Side-chain swaps in a nanobody directed at a nucleotidyltransferase domain

A phenylalanine on a helix is the most distinctive residue of the site considered here, and several side chains of the starting nanobody gather around its ring. The site continues along that helix and onto neighbouring strands and loops. The target is the polymerase beta nucleotidyltransferase domain-containing protein of Candidatus Roizmanbacteria, of which the sequence below may be a single domain.

The target sequence is: MYIGPFYFDTKEIFGKYPEVKLVYFFGSQAEGKAGPMSDYDFAIYFDEKTPKQKRFDLILKLNGILTSLFKTNQVDIVTLNDDVGSLLKYQAIKGKLIYHVEPYKMIAEPQVLNEYFDFQVFSKQHNL

The starting binder, a nanobody (VHH), is: QVQLVESGGGLVQAGGSLRLSCAASRSNVRIKVMGWYRQAPGKQRELVADITRLGSKRYADSVKGRFTIARDNAKNTAYLQMNSLKPEDTAVYYCNAIRWAGGKESLWGQGTQVTVSS

Co-folded model of the target and the binder:
Amino acid sequence: MYIGPFYFDTKEIFGKYPEVKLVYFFGSQAEGKAGPMSDYDFAIYFDEKTPKQKRFDLILKLNGILTSLFKTNQVDIVTLNDDVGSLLKYQAIKGKLIYHVEPYKMIAEPQVLNEYFDFQVFSKQHNL
Amino acid sequence: QVQLVESGGGLVQAGGSLRLSCAASRSNVRIKVMGWYRQAPGKQRELVADITRLGSKRYADSVKGRFTIARDNAKNTAYLQMNSLKPEDTAVYYCNAIRWAGGKESLWGQGTQVTVSS
């Protein structure tokens, strides 16, 4: 597939890592608002059995691969498996699903949506 | 040339708290991971905690529930809140940062002493 001027095979990149189950591409580059200072943001859902240390190591490895591919340091990766903020995870799943293994979309997206809507109720109750 | 500036160490009684800070000398440099390692006398350096730009974290088992890592990306600064300190936490704490600059680059602070008295 293409992301901006770059072609890459998402199966060749992400398929090497059986722990990786979903990858979303989101943020300004995904929305077609790309400029030289725009971010390439990726969200990964890992197999739930993957230890947190392994997930972190994979994030670093994949960040290096994508940084080299896009020739920019403006690449960030977030995991959907961790508590990194419900709004950020919600924005990620509204992006482009660029790699997936069945049935993990149906597992992960309801969890993200539930966290986001619970946060929205909490914020209104606490004047946020 | 990116340097890490550490602060916040010292002597504290068991059960007390300390907050470590680590700032990159340049705010306009993208740092992928920031965190701390520690080394006690006669022991190997071990990971304490680290955090990615978008908030993915890991902790050593020995500090889970007591230590909290956070970062401020605008200031390229990481913070380690250390609560319920034990004598076993006594060590030199080293800030670590990872960036990509033509390849993976690992940066280290000078270290700060944390001493927990009983």

Residues are numbered sequentially along each chain, without an antibody numbering scheme. Every structure, gain, loss and neutral effect described here is a computational estimate, not a measurement. Each mutant carries one swap in the binder and is compared with the incumbent, the best design up to that point.

The R58P mutant is predicted to bind the target less well than the starting design, which remains the incumbent. Binder R58, in CDR2, lies against target F56 and forms a salt bridge with target D57. With proline, no reliable placement emerges, so the new contacts are unknown. Either the missing arginine or a constrained backbone could be responsible.

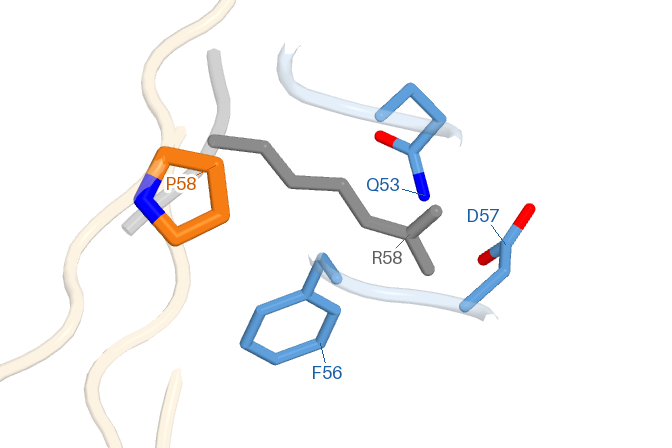
R58P beside target Q53, F56 and D57, with the old side chain in gray, the new one in orange and target residues in blue. These views use one predicted model apiece and draw its polar contacts as dashes; the discussion ignores those that don't recur across predictions.

The K104H mutant looks like an improvement in the predictions and becomes the incumbent. The lysine, in CDR3, has no lasting contact with the target, whereas histidine rests on target L60, although binder V33 loses its own contact there. A compact ring probably suits this leucine better than a flexible, charged chain.

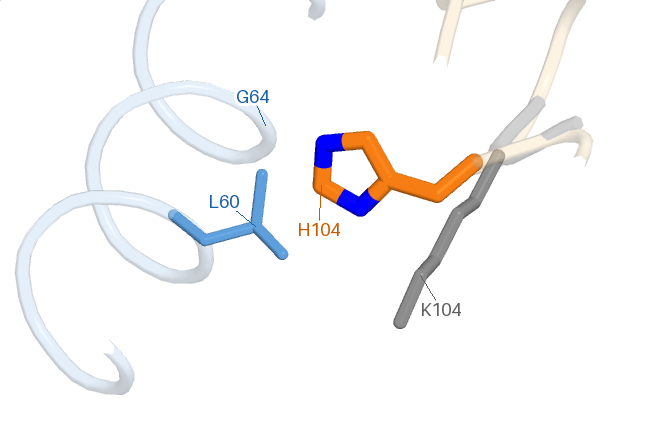
K104H with target L60 and G64.

Once S56M is in the sequence, affinity is expected to be higher, and the swap is carried forward. The CDR2 serine only grazes the target. Methionine packs against target F56, I59 and T79, and binder K57 gains a backbone hydrogen bond to target K52. Filling this largely nonpolar space apparently outweighs two losses: the hydrogen bond from binder R30 to the backbone of target N73, and the contact of binder L54 with target I77.

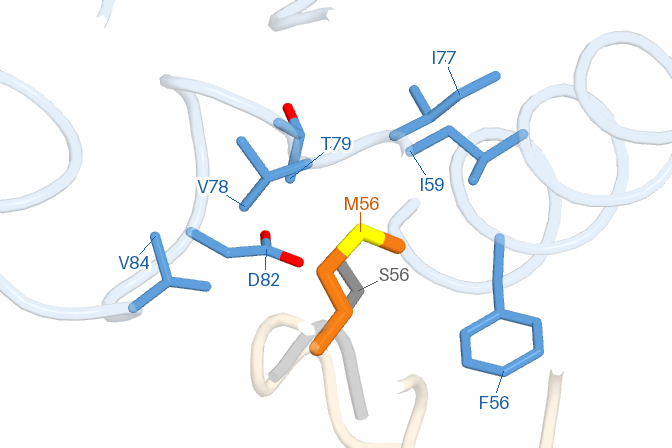
S56M with target F56, I59, I77, V78, T79, D82 and V84.

For binding to the target, T52F is computed to be beneficial, and it joins the incumbent. Threonine at this CDR2 position meets only target F56, while phenylalanine also reaches I59 and L60. Binder M56 adds contacts with target K52 and D82. The likely advantage is fuller coverage of the helix's hydrophobic face.

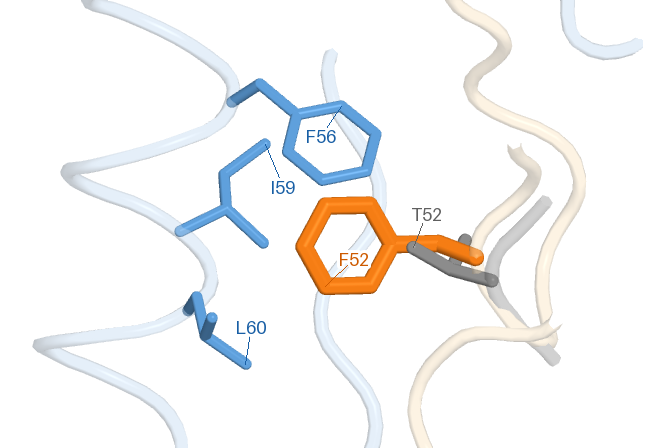
T52F with target F56, I59 and L60.

With W100Q introduced, predicted affinity falls sharply, and the swap is discarded. The CDR3 tryptophan lies across target G64, T67 and N73, but glutamine only brushes the last two. Binder V33 and D50 also leave target F56, and binder L54 leaves target V78. Glycine, lacking a side chain, exposes a flat patch of helix that a broad ring can plausibly cover.

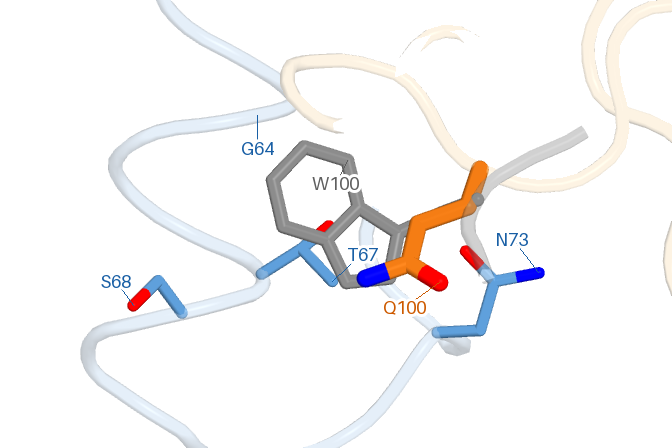
W100Q with target G64, T67, S68 and N73.

Applied to the incumbent, W100R disfavors modelled binding and is dropped. Arginine scarcely reaches target N73, and binder H104 loses its packing and hydrogen bond with target L60. New hydrogen bonds from binder K32 and R99 to target N73 do not compensate, which suggests that length cannot replace the tryptophan's shape.

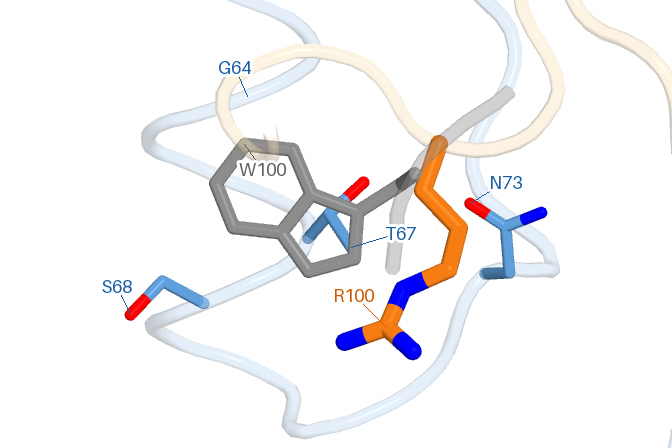
W100R with target G64, T67, S68 and N73.

The W100N mutant is predicted to bind less well, so the incumbent stands. Asparagine makes only glancing contact with target T67 and N73, and binder H104 again parts from target L60. The small amide appears unable to span the surface as far as target G64.

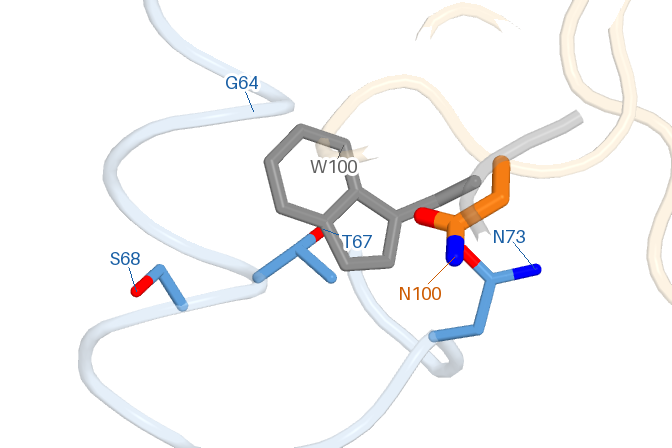
W100N with target G64, T67, S68 and N73.

The L54G mutant looks like a step backward in the computation and is set aside. The CDR2 leucine sits against target D76 and V78, on a strand that glycine merely skims. Binder M56 also loses target I59, and binder K57 its hydrogen bond to target K52. The leucine may therefore both supply packing and steady its loop.

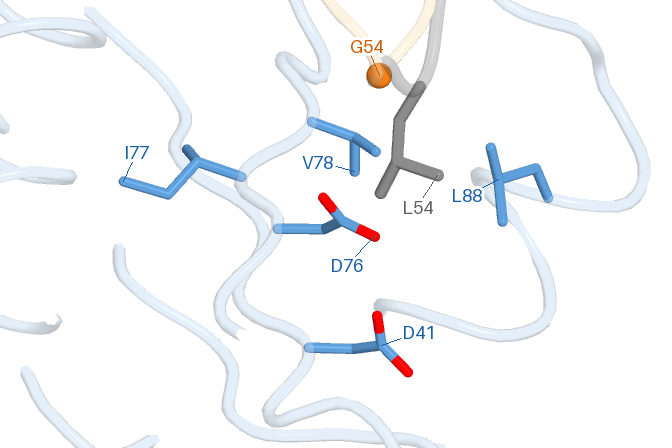
L54G with target D41, D76, I77, V78 and L88.

Once W100H is in place, affinity is expected to be lower, and tryptophan is retained. Histidine touches target T67 and makes a backbone hydrogen bond to target N73, but it misses G64. Binder V33 and D50 also lose target F56. The ring is aromatic but probably too small for this patch.

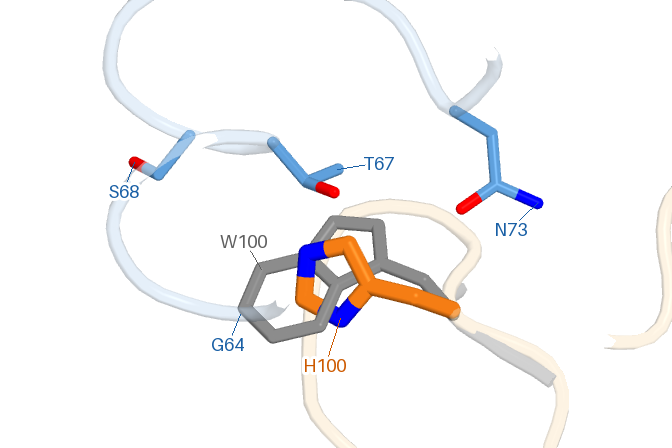
W100H with target G64, T67, S68 and N73.

For binding, W100V is predicted to be harmful, and it is not kept. Valine likewise holds target T67 and makes the backbone hydrogen bond to target N73, while giving up the packing on G64 and N73. No contacts change elsewhere, which strengthens the inference that the tryptophan's own packing matters.

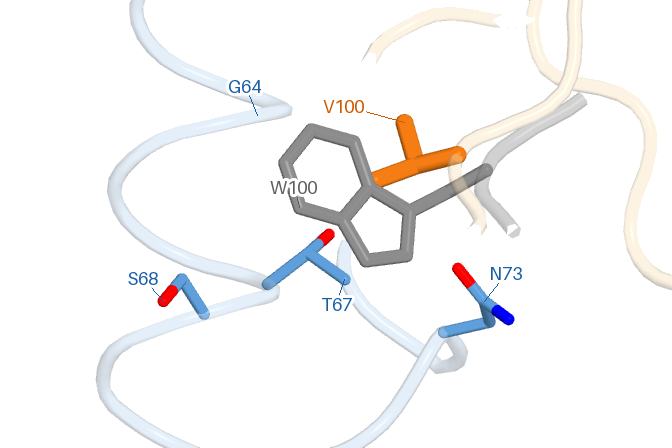
W100V with target G64, T67, S68 and N73.

With R30P introduced, computed affinity falls, leaving the incumbent unchanged. The CDR1 arginine forms salt bridges with target D39 and D76, lies against N73 and Q74, and hydrogen-bonds to Q74. Proline keeps only the packing on target N73. The cost may come from having no polar group here, or from stiffening the loop.

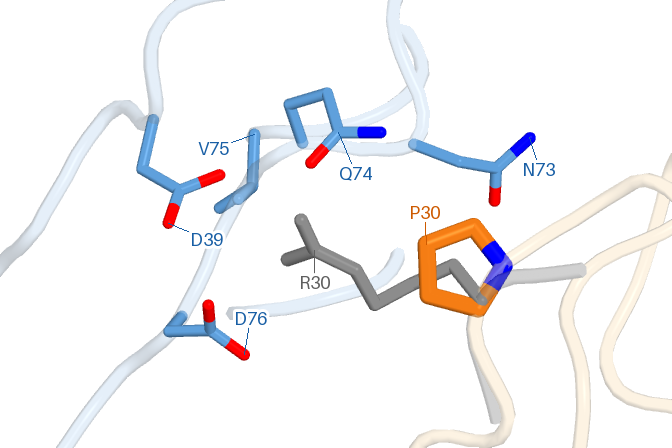
R30P with target D39, N73, Q74, V75 and D76.

The R30H mutant emerges as a predicted improvement and is the new incumbent. Histidine gives up the arginine's salt bridges but preserves its contacts with target N73 and Q74, and it forms hydrogen bonds to target D76 and the backbone of N73. Well-placed hydrogen bonds seem to serve this polar edge better than charge on a long, mobile chain.

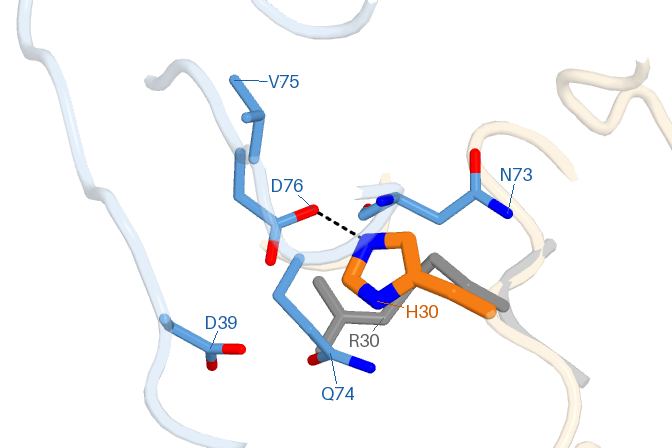
R30H with target D39, N73, Q74, V75 and D76.

Applied to this incumbent, W100Y is roughly neutral for modelled binding and is not adopted. Tryptophan here covers target G64, T67, S68 and N73, while tyrosine covers G64 and T67 and makes a backbone hydrogen bond to N73. Alone among the replacements, it keeps both target G64 and the predicted affinity, consistent with a need for a large, flat ring.

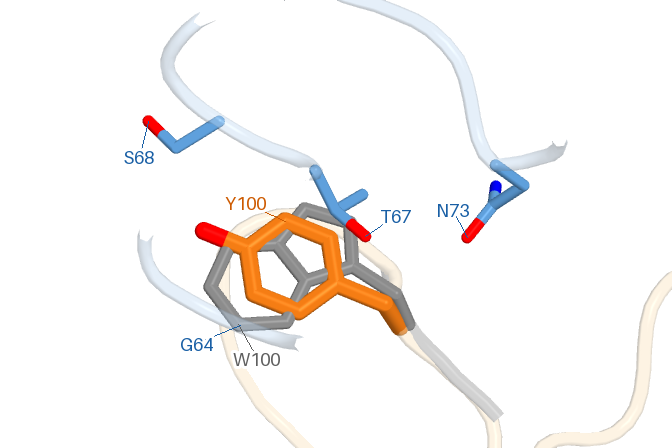
W100Y with target G64, T67, S68 and N73.

The I98K mutant is predicted to bind more weakly and is rejected. Both side chains at this CDR3 position touch target L60, so the contacts do not explain the result. One possibility is the cost of placing a charge beside a hydrophobic surface.

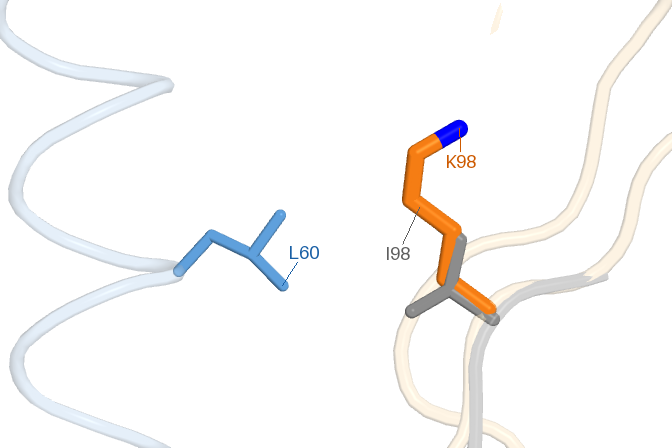
I98K with target L60.

The V33S mutant looks like a setback in the predictions, so valine stays. This CDR1 valine leans on target F56, whereas serine finds no stable partner. Binder D50 also loses target F56, and binder M56 trades target K52 and R55 for V84. A small nonpolar group here may help organize the surrounding packing.

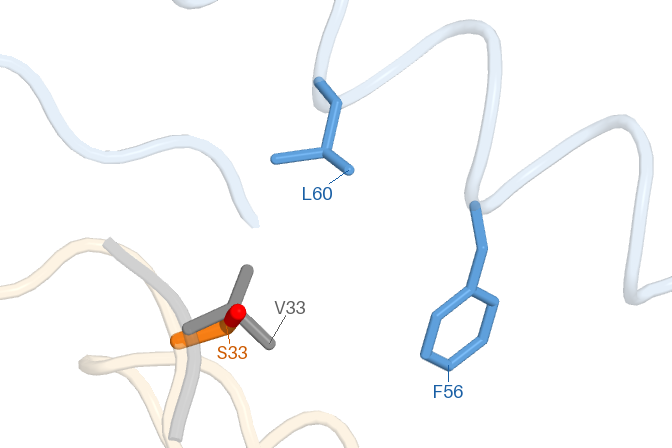
V33S with target F56 and L60.

Once H104F is in the sequence, affinity is expected to be about the same, and the incumbent keeps histidine. Phenylalanine still rests on target L60 and adds G64, but it forfeits the hydrogen bond to the L60 backbone. The gain and the loss plausibly cancel.

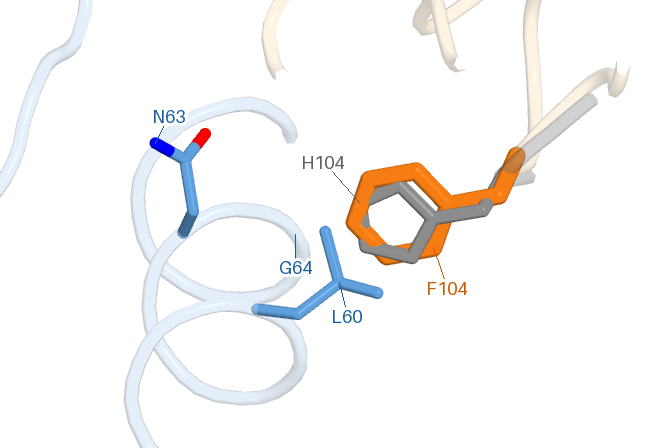
H104F with target L60, N63 and G64.

For binding to the target, V33Y is computed to be severely harmful, and it is discarded. Tyrosine contacts target L60 in place of F56, and binder M56 again shifts away from target K52 and R55. Taken with the serine result, this suggests a snug nonpolar space that cannot accommodate a large ring.

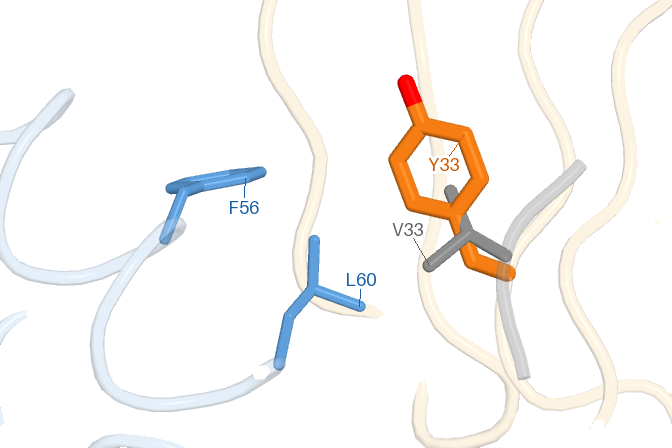
V33Y with target F56 and L60.

With F52W introduced, predicted affinity holds roughly steady, and phenylalanine remains. Tryptophan meets the same target residues, F56, I59 and L60. Around it, binder M56 gains target V78 and V84 but loses K52, while binder V33 and D50 lose target F56. The extra bulk seems to redistribute packing without improving it.

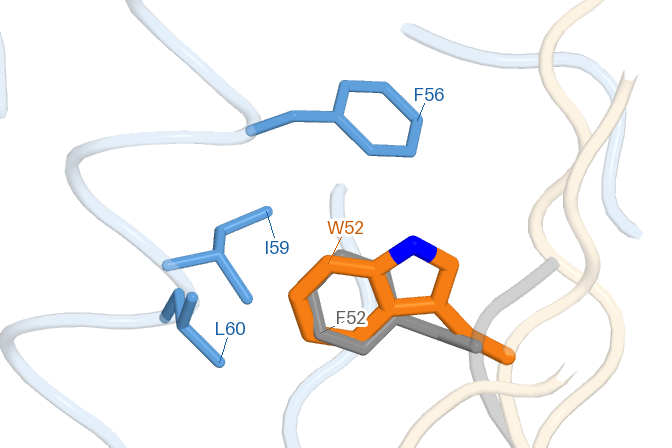
F52W with target F56, I59 and L60.

The best design overall is R30H/T52F/S56M/K104H. It is predicted to bind far better than the starting nanobody, and its interface is modelled with confidence.

Its sequence is: QVQLVESGGGLVQAGGSLRLSCAASRSNVHIKVMGWYRQAPGKQRELVADIFRLGMKRYADSVKGRFTIARDNAKNTAYLQMNSLKPEDTAVYYCNAIRWAGGHESLWGQGTQVTVSS

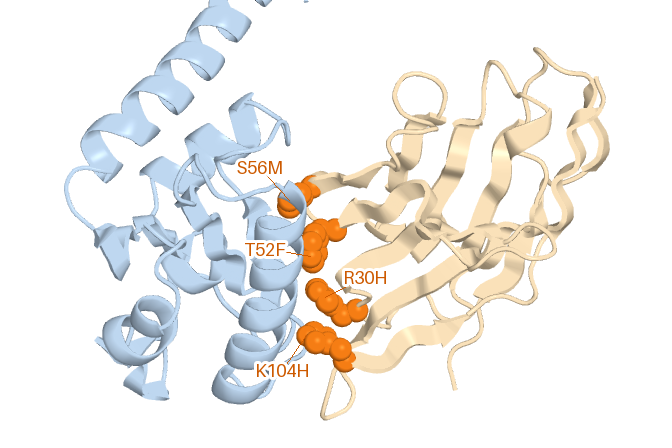
The whole final complex, with the target in pale blue, the binder in pale orange and the side chains that differ from the start as orange spheres.

The predictions favor a binder that covers the hydrophobic helix face formed by target F56, I59 and L60. On the binder, this calls for phenylalanine or tryptophan at 52, a long nonpolar chain such as methionine at 56, a small valine at 33, isoleucine at 98, and a ring, histidine or phenylalanine, at 104. Further along the helix, target G64 and T67 are best served by tryptophan or tyrosine at binder position 100, while binder L54 covers the adjacent strand.

At the polar edge, the predictions favor a hydrogen-bonding histidine at binder position 30, facing target N73, Q74 and D76. Binder K32 hydrogen-bonds to target N63 and T67, and binder R53 pairs with target D76, although no swap tests either. The binder changes to avoid are proline at 30 or 58, glycine at 54, lysine at 98, a polar or bulky residue at 33, and smaller rings or nonaromatic side chains at 100.